Biochemist: The target is microsomal glutathione S-transferase 3 from Agaricomycetes: MAVTITLQPEHGYVAAALLSTFYLNLYQYLAVGRTRKAAGIAYPQMYADKAEMAASDAAKTFNYAQRAHGNTLETLPLVLISTVVSAVEFPRFAAAALGVWSFSRFLFTISYISGGPTKRNNLRGATGSALAFISLALAGTYTAAKISFGW

The starting minibinder is: SEKKAKKKKKKAIKKLKKLKKKFKKKNPSGSPIDIIVNILFDMAIETVDGAPLEDMNDTLDELLKIIEALIKRGGSPLAILILLMVIIYIMN

Predicted structure:
């Protein structure tokens, strides 16, 4: 006997938001590779050192791409976990918030690579992702508590 | 410049310490949210202290001004909590 699982539209919104983080991370991965090649920084060196940065704009750009990618990876598992938990109670909100997070991190990455560390924390790229991250954490915590205590 | 960024970092840390003291004075009750806000002030100070000099920016200064205004007006500790979390997030 076959079991059929039918996905509702809300499942599609969450799936699309989750997939957007895949493309965000792929973009960052490729940007690190391109800027590394341009800077002439060989593996396994993670970052150009202070002297290399002072001598080369390409080395600065590589470091900005690398930090944008790494900084996003620091919080990526947290937003994925909080999204999955939040989606149990708030599927539309979770999808919207993760989408905002993903898009804001894309802007953060572009701003960081093009303008350096003074540009990465702008209203759209940094603040949007911060608010999305915090709201997902709060919604996920509430949802987990509600399920755990039978509310 | 590096010298300007060092001054900006020291000023931000000094401001956070000052705002923590003002918050404690205005919110002496020791309620759970007040306790969490005091912890978040300490975490924000540590985060800003540990941040690279090149990460110092005007957004941090703007957030500190908003927090100061909320404390002066007797604003919600929840609003201050959220703004401290934003600082911690963006400065990492």
């Amino acid at each position: 006997m076959a079991v059929t699982i039918t996905l509702q539209p809300e499942h599609g919104y969450v799936a699309a938001a989750l997939l957007s983080t895949f493309y965000l991370n792929l973009y960052q991965y490729l940007a690190v590779g391109r800027t590394r090649k341009a800077a002439g920084i060989a593996y396994p060196q993670m970052y150009a050192d202070k002297a290399e940065m002072a001598a080369s704009d390409a080395a600065k750009t590589f470091n900005y791409a690398q930090r944008a990618h790494g900084n996003t990876l620091e919080t990526l598992p947290l937003v994925l976990i909080s999204t999955v938990v939040s989606a149990v109670e708030f599927p539309r909100f979770a999808a919207a918030a993760l989408g905002v997070w993903s898009f804001s991190r894309f802007l953060f990455t572009i701003s960081y690579i093009s303008g350096g560390p003074t540009k990465r924390n702008n209203l759209r790229g940094a603040t949007g992702s911060a608010l999305a991250f915090i709201s997902l954490a709060l919604a996920g915590t509430y949802t987990a508590a509600k399920i755990s205590f039978g509310w | 410049s590096e010298k300007k960024a060092k001054k900006k970092k020291k000023k931000a840390i000094k401001k956070l310490k000052k705002l923590k003291k003002k918050f404690k004075k205005k919110n002496p009750s020791g309620s759970p949210i007040d306790i969490i806000v005091n912890i978040l002030f300490d975490m924000a100070i540590e985060t800003v202290d540990g941040a690279p000099l090149e990460d110092m920016n005007d957004t941090l200064d703007e957030l500190l001004k908003i927090i100061e205004a909320l404390i002066k007006r007797g604003g919600s500790p929840l609003a201050i909590l959220i703004l401290l979390m934003v600082i911690i997030y963006i400065m990492n």

Structural biologist: All structures and outcomes here are computed predictions, not measurements.

Biochemist: Suppose D55W/V86I/I90K were present. Would this be a poorer binder?

Structural biologist: Yes, predicted binding is poorer, with no reliable pose. In the baseline, binder Asp55 forms a salt bridge with target Arg120, while Val86 and Ile90, on the binder's fourth helix, rest against target Ala130 and Ala126. Lysine's charge may suit that nonpolar patch badly, but the substitutions can't be separated.

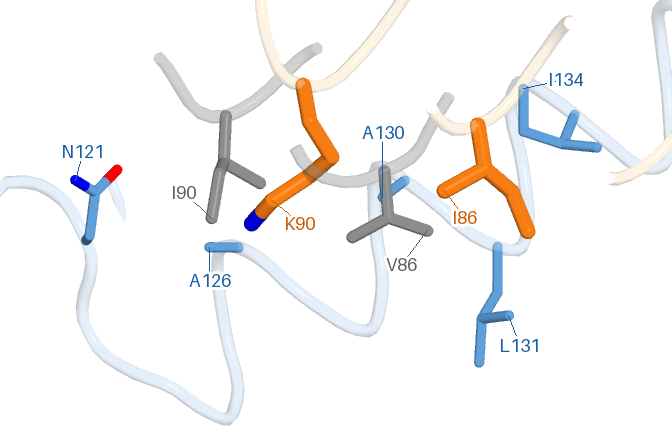
I90K and V86I near target Asn121, Ala126 and Ala130, with old side chains gray, new ones orange and target residues blue. The close-ups each come from a single predicted structure, whose polar contacts are dashed; the text goes by what most predictions agree on, which may be fewer bonds.

Biochemist: How's binding affected by I82R?

Structural biologist: Negatively, in the prediction, and the pose becomes uncertain. Binder Ile82, also on the fourth helix, only grazes target Ile134. A long, charged side chain may be unwelcome beside that hydrophobic surface.

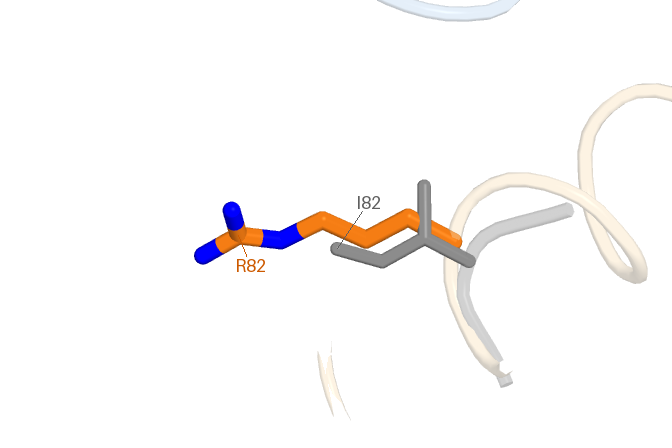
I82R, with no target residue near enough to draw.

Biochemist: Rank E54D against the baseline: which binds more strongly?

Structural biologist: Neither; their predicted binding looks equivalent. This binder loop residue lies against target Pro117 either way, so the shorter acid apparently suffices.

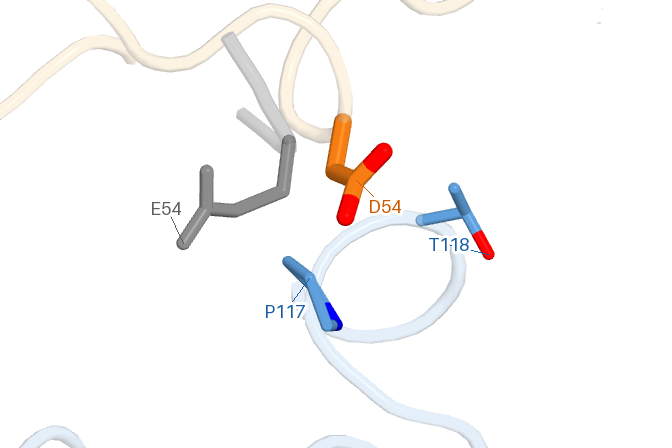
E54D beside target Pro117 and Thr118.

Biochemist: Assess whether K3E/Y89M/M91A damages binding.

Structural biologist: It does; modelled binding suffers, and no dependable pose emerges. Binder Lys3 has no steady target contact and Met91 just brushes target Arg120. Binder Tyr89, however, hydrogen-bonds to target Trp101 and sits against Ser129, Ala130 and Phe133. Losing its polar tip is a plausible cause, though unproven.

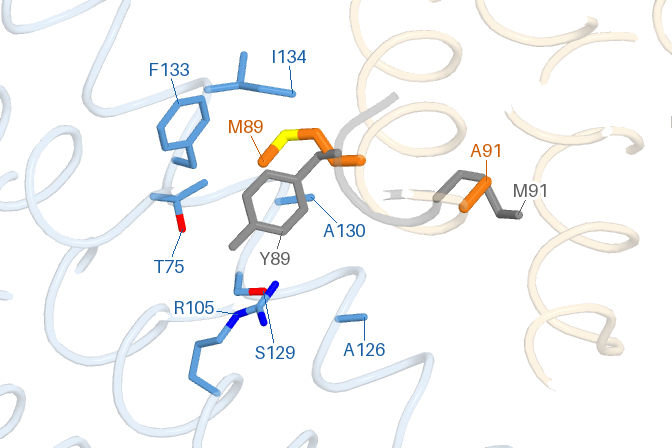
Y89M and M91A near target Arg105, Ser129, Ala130 and Phe133.

Biochemist: True or false: M56W/I90V/M91I weakens binding.

Structural biologist: False; computed binding barely shifts. Binder position 56 loses a marginal contact with target Thr118, and Ile91 skims target Arg120 as methionine does. Binder Val90 still meets target Ala126, though the backbone hydrogen bond to Asn121 goes. A smaller hydrophobe seems tolerable here.

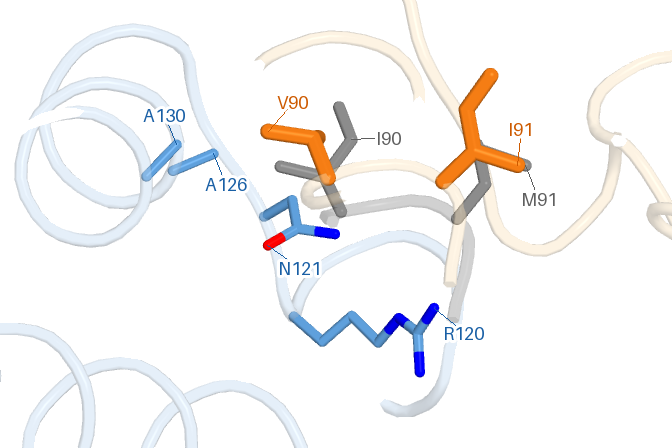
I90V and M91I near target Arg120, Asn121 and Ala126.

Biochemist: Suppose the binder carried N92Y. Would it bind more poorly?

Structural biologist: No, it is predicted to be about as good. The binder's last residue keeps a backbone hydrogen bond to target Asn71 and trades one to Arg67 for one to Arg120. Tyrosine also leans on and hydrogen-bonds to target Glu74, without evident net benefit.

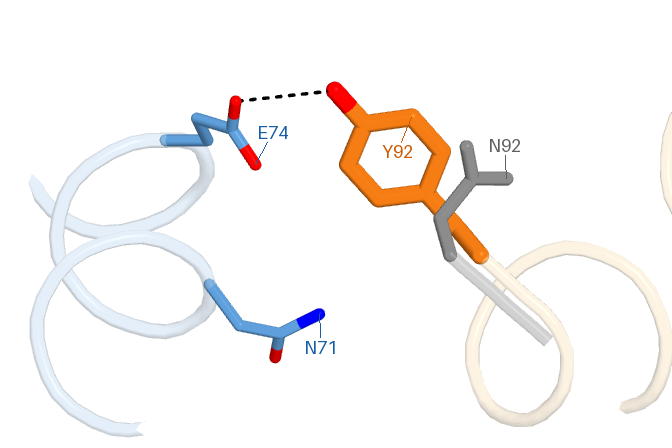
N92Y beside target Asn71 and Glu74.

Biochemist: What does D55E/M85N/I90V do to binding?

Structural biologist: The prediction worsens, leaving no trustworthy pose. Val90 is tolerated in an earlier mutant, so suspicion falls on the others. Glutamate lengthens the binder's acid facing target Arg120, and polar asparagine replaces binder Met85, which rests on hydrophobic target Ile134.

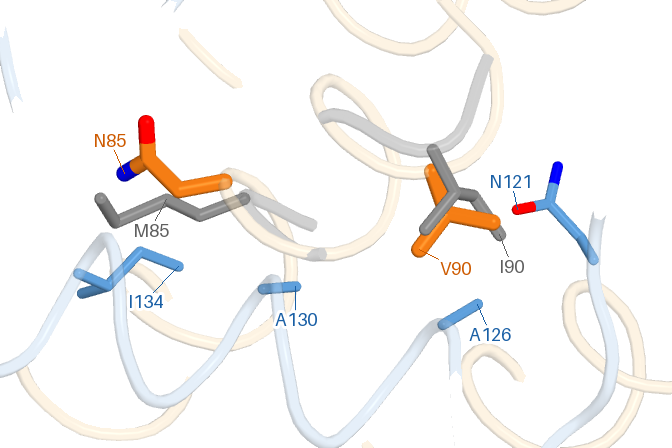
I90V and M85N near target Ala126, Ala130 and Ile134.

Biochemist: Which binds more strongly, E2R/E54K/Y89F or the baseline?

Structural biologist: The baseline, by prediction; the mutant has no convincing pose. Binder Glu2 makes no steady target contact. Lys54 reverses a charge beside target Pro117, not far from Arg120, and Phe89 lacks the hydroxyl for bonding to target Trp101. Either could matter.

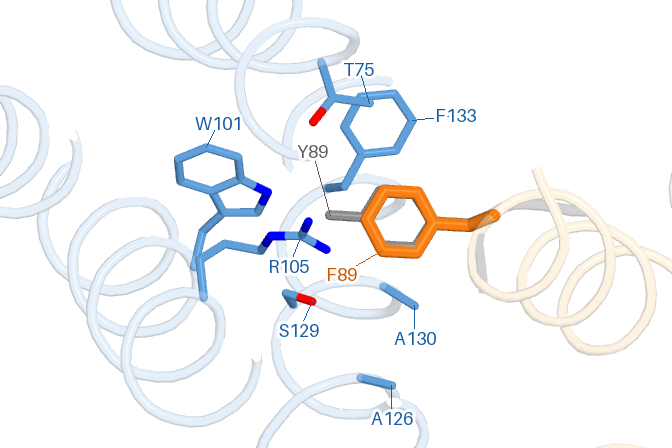
Y89F laid onto the earlier design's pose, near target Trp101, Arg105 and Phe133.

Biochemist: Assess whether D55I/N92R harms binding.

Structural biologist: It doesn't; predicted binding improves, and this becomes the baseline. Binder Ile55 gives up the salt bridge and instead nestles against target Pro117 and Arg120. Binder Arg92 forms a salt bridge with target Glu74, its backbone bonding to Arg67 and Arg120. Elsewhere, binder Asn57 gains hydrogen bonds to the backbone of target Thr118 and Asn121, and binder Tyr89 gains one to target Arg105. Neither substitution can take sole credit.

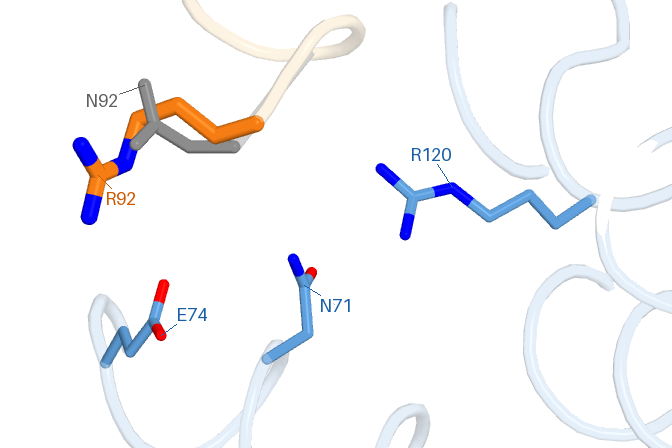
N92R beside target Asn71, Glu74 and Arg120.

Biochemist: True or false: E54Q makes it a weaker binder.

Structural biologist: False; modelled binding hardly moves, so the baseline stays. Like glutamate, binder Gln54 lies against target Pro117 and makes a backbone-to-backbone hydrogen bond with Thr118. The charge appears dispensable.

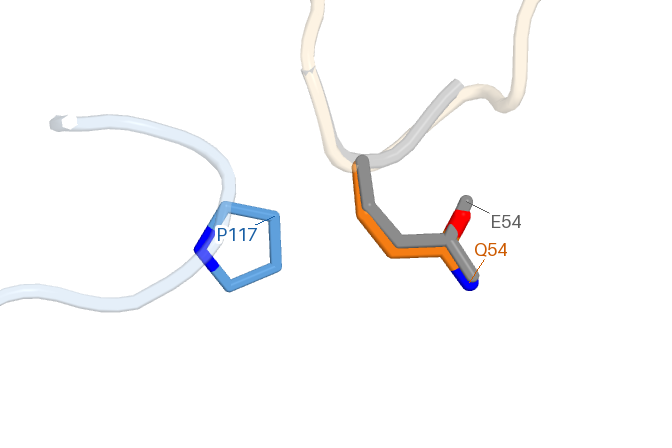
E54Q beside target Pro117.

Biochemist: Suppose I90L were present. Would binding be poorer?

Structural biologist: Yes, the prediction is poorer. Binder Leu90 keeps isoleucine's contacts with target Asn121 and Ala126 and its backbone bonds to Arg120 and Asn121. But binder Arg92 loses its backbone bond to target Arg120, so the different branching may nudge the chain's end.

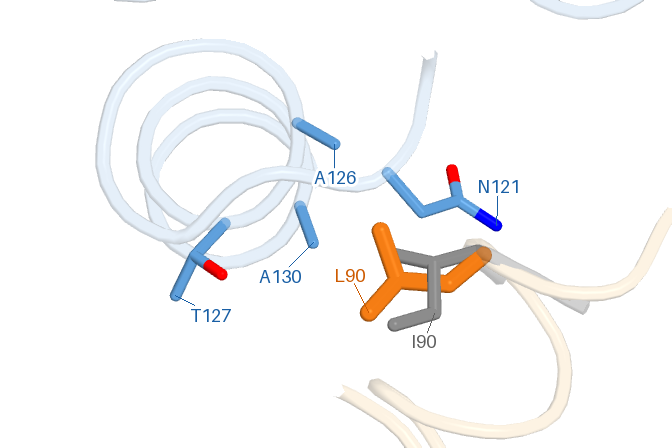
I90L near target Asn121, Ala126 and Thr127.

Biochemist: How's binding affected by E54I?

Structural biologist: Negatively, as modelled. Binder position 54 keeps its contacts with target Pro117 and Thr118, while binder Ile90 stops resting against target Asn121. The local contacts don't explain the decline.

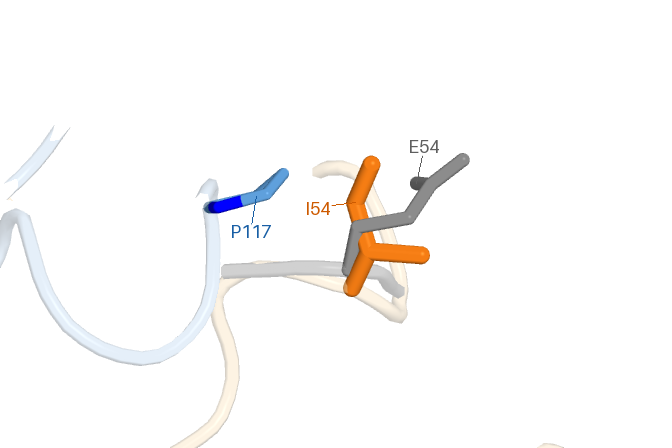
E54I beside target Pro117.

Biochemist: Rank E54Q/Y89E/I90L against the baseline.

Structural biologist: The mutant is predicted to be far stronger and becomes the baseline. Binder Glu89 gives up tyrosine's contacts with target Thr75, Trp101, Ser129 and Phe133, keeps Ala130, and turns the hydrogen bond with Arg105 into a salt bridge. Binder Gln54 and Leu90 keep their positions' contacts. Binder Arg92 gains a bond to target Asn71's backbone, but also nears the like-charged Arg105.

Since E54Q alone is neutral and I90L alone unfavorable, Glu89 is the likeliest driver, perhaps by offsetting those neighboring positive charges. Still, no mutant tests it alone.

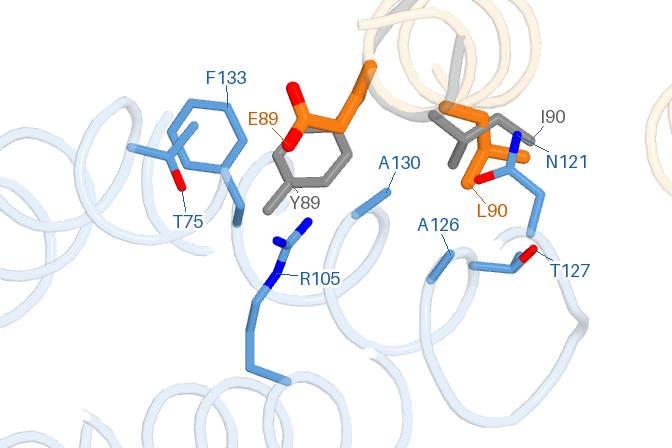
Y89E and I90L near target Arg105, Asn121, Ala126 and Ala130.

Biochemist: Assess whether L90N/R92Y damages binding.

Structural biologist: It does; predicted binding suffers badly, with no credible pose. Asparagine puts a polar group where binder Leu90 meets target Ala126, and tyrosine cannot reproduce binder Arg92's salt bridge with target Glu74. Both may contribute.

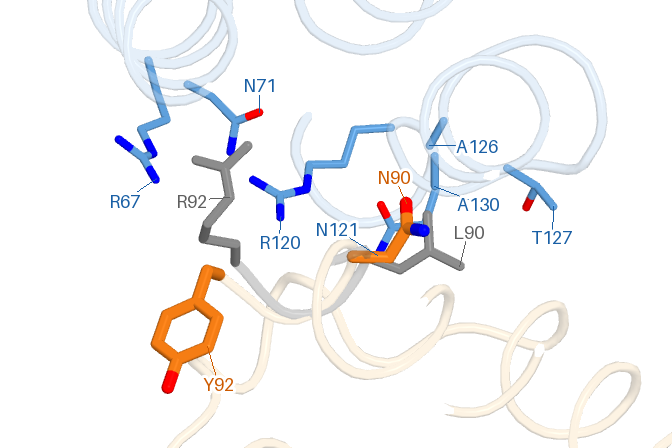
R92Y and L90N laid onto the earlier design's pose, near target Arg67, Asn71, Asn121 and Ala126.

Biochemist: True or false: E62F/R92P weakens binding.

Structural biologist: True; computed binding is far weaker and the pose unresolved. Binder Glu62, on the third helix, scarcely reaches target Leu123, whereas binder Arg92 bonds to target Arg67, Asn71, Glu74 and Arg120. Proline lacks both the charge and a backbone NH, making it the likelier cause.

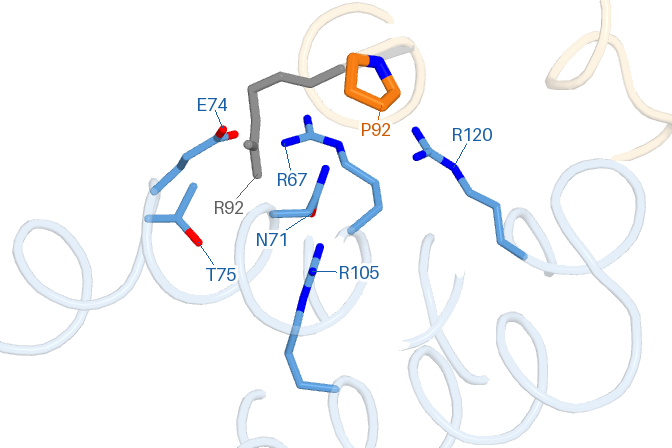
R92P laid onto the earlier design's pose, near target Arg67, Asn71, Glu74 and Arg120.

Biochemist: Suppose we had Q54T/L90G. Would that be a poorer binder?

Structural biologist: Yes, far poorer in the prediction. Binder Thr54 now only grazes target Pro117 and Thr118, and Gly90 loses leucine's packing and backbone bonds around target Arg120, Asn121 and Ala126. Binder Asn57 and Thr59 also lose their hydrogen bonds to the target's backbone. New contacts from binder Met85 to target Phe133 and binder Met91 to target Arg120 apparently cannot compensate.

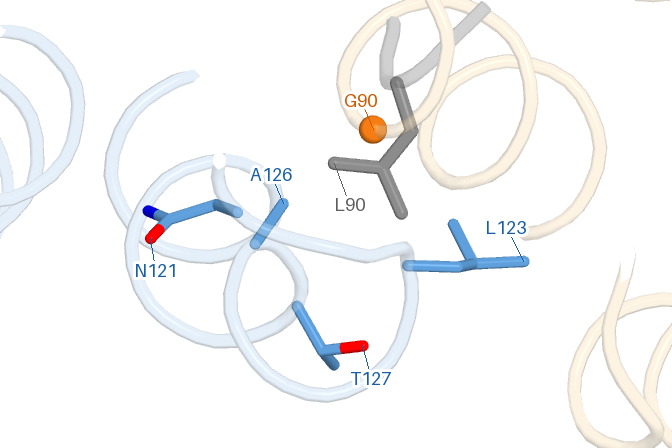
L90G near target Asn121, Leu123 and Ala126.

Biochemist: And how's binding affected by M91Q?

Structural biologist: Positively, according to the prediction, so it is kept. Binder Met91 just brushes target Arg120 and Asn121, and glutamine brushes only Arg120. A polar side chain may suit this edge of the interface, but the contacts don't explain the gain.

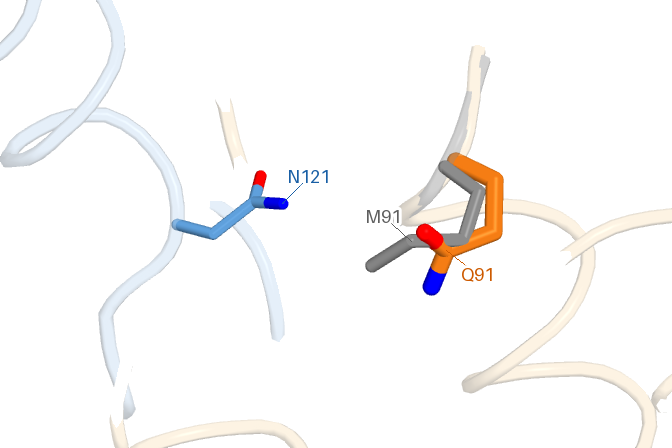
M91Q beside target Asn121.

Biochemist: Which design is best overall?

Structural biologist: That one, carrying E54Q/D55I/Y89E/I90L/M91Q/N92R. It has a confidently modelled interface and far better predicted binding than the start. Its sequence is: SEKKAKKKKKKAIKKLKKLKKKFKKKNPSGSPIDIIVNILFDMAIETVDGAPLQIMNDTLDELLKIIEALIKRGGSPLAILILLMVIIELQR

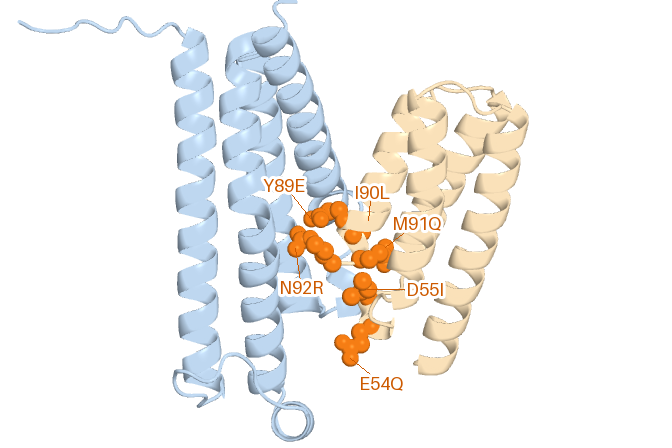
The final complex, target pale blue and binder pale orange, with side chains that differ from the start as orange spheres.

Biochemist: So what does this target want from a binder?

Structural biologist: The predictions favor a hydrophobic helix face ending in complementary charges. Binder Ile82, Met85 and Val86 cover the target's Ala130, Leu131, Ile134 and Leu138 patch. Position 90 suits an aliphatic side chain against target Ala126, though leucine is favored only in combination. Binder Glu89 pairs with target Arg105 and binder Arg92 with target Glu74, with glutamine preferred over methionine at 91.

The binder's loop holds the stretch from target Pro117 to Asn121. Position 54 accepts glutamine, glutamate or aspartate, Ile55 supplies packing against target Arg120, and Asn57 and nearby Thr59 hydrogen-bond to the target's backbone.

The predictions disfavor arginine at binder position 82 and isoleucine at 54. With less certainty, because they appear only in combinations, they also argue against asparagine at 85, methionine or phenylalanine at 89, lysine, asparagine or glycine at 90, and proline at 92.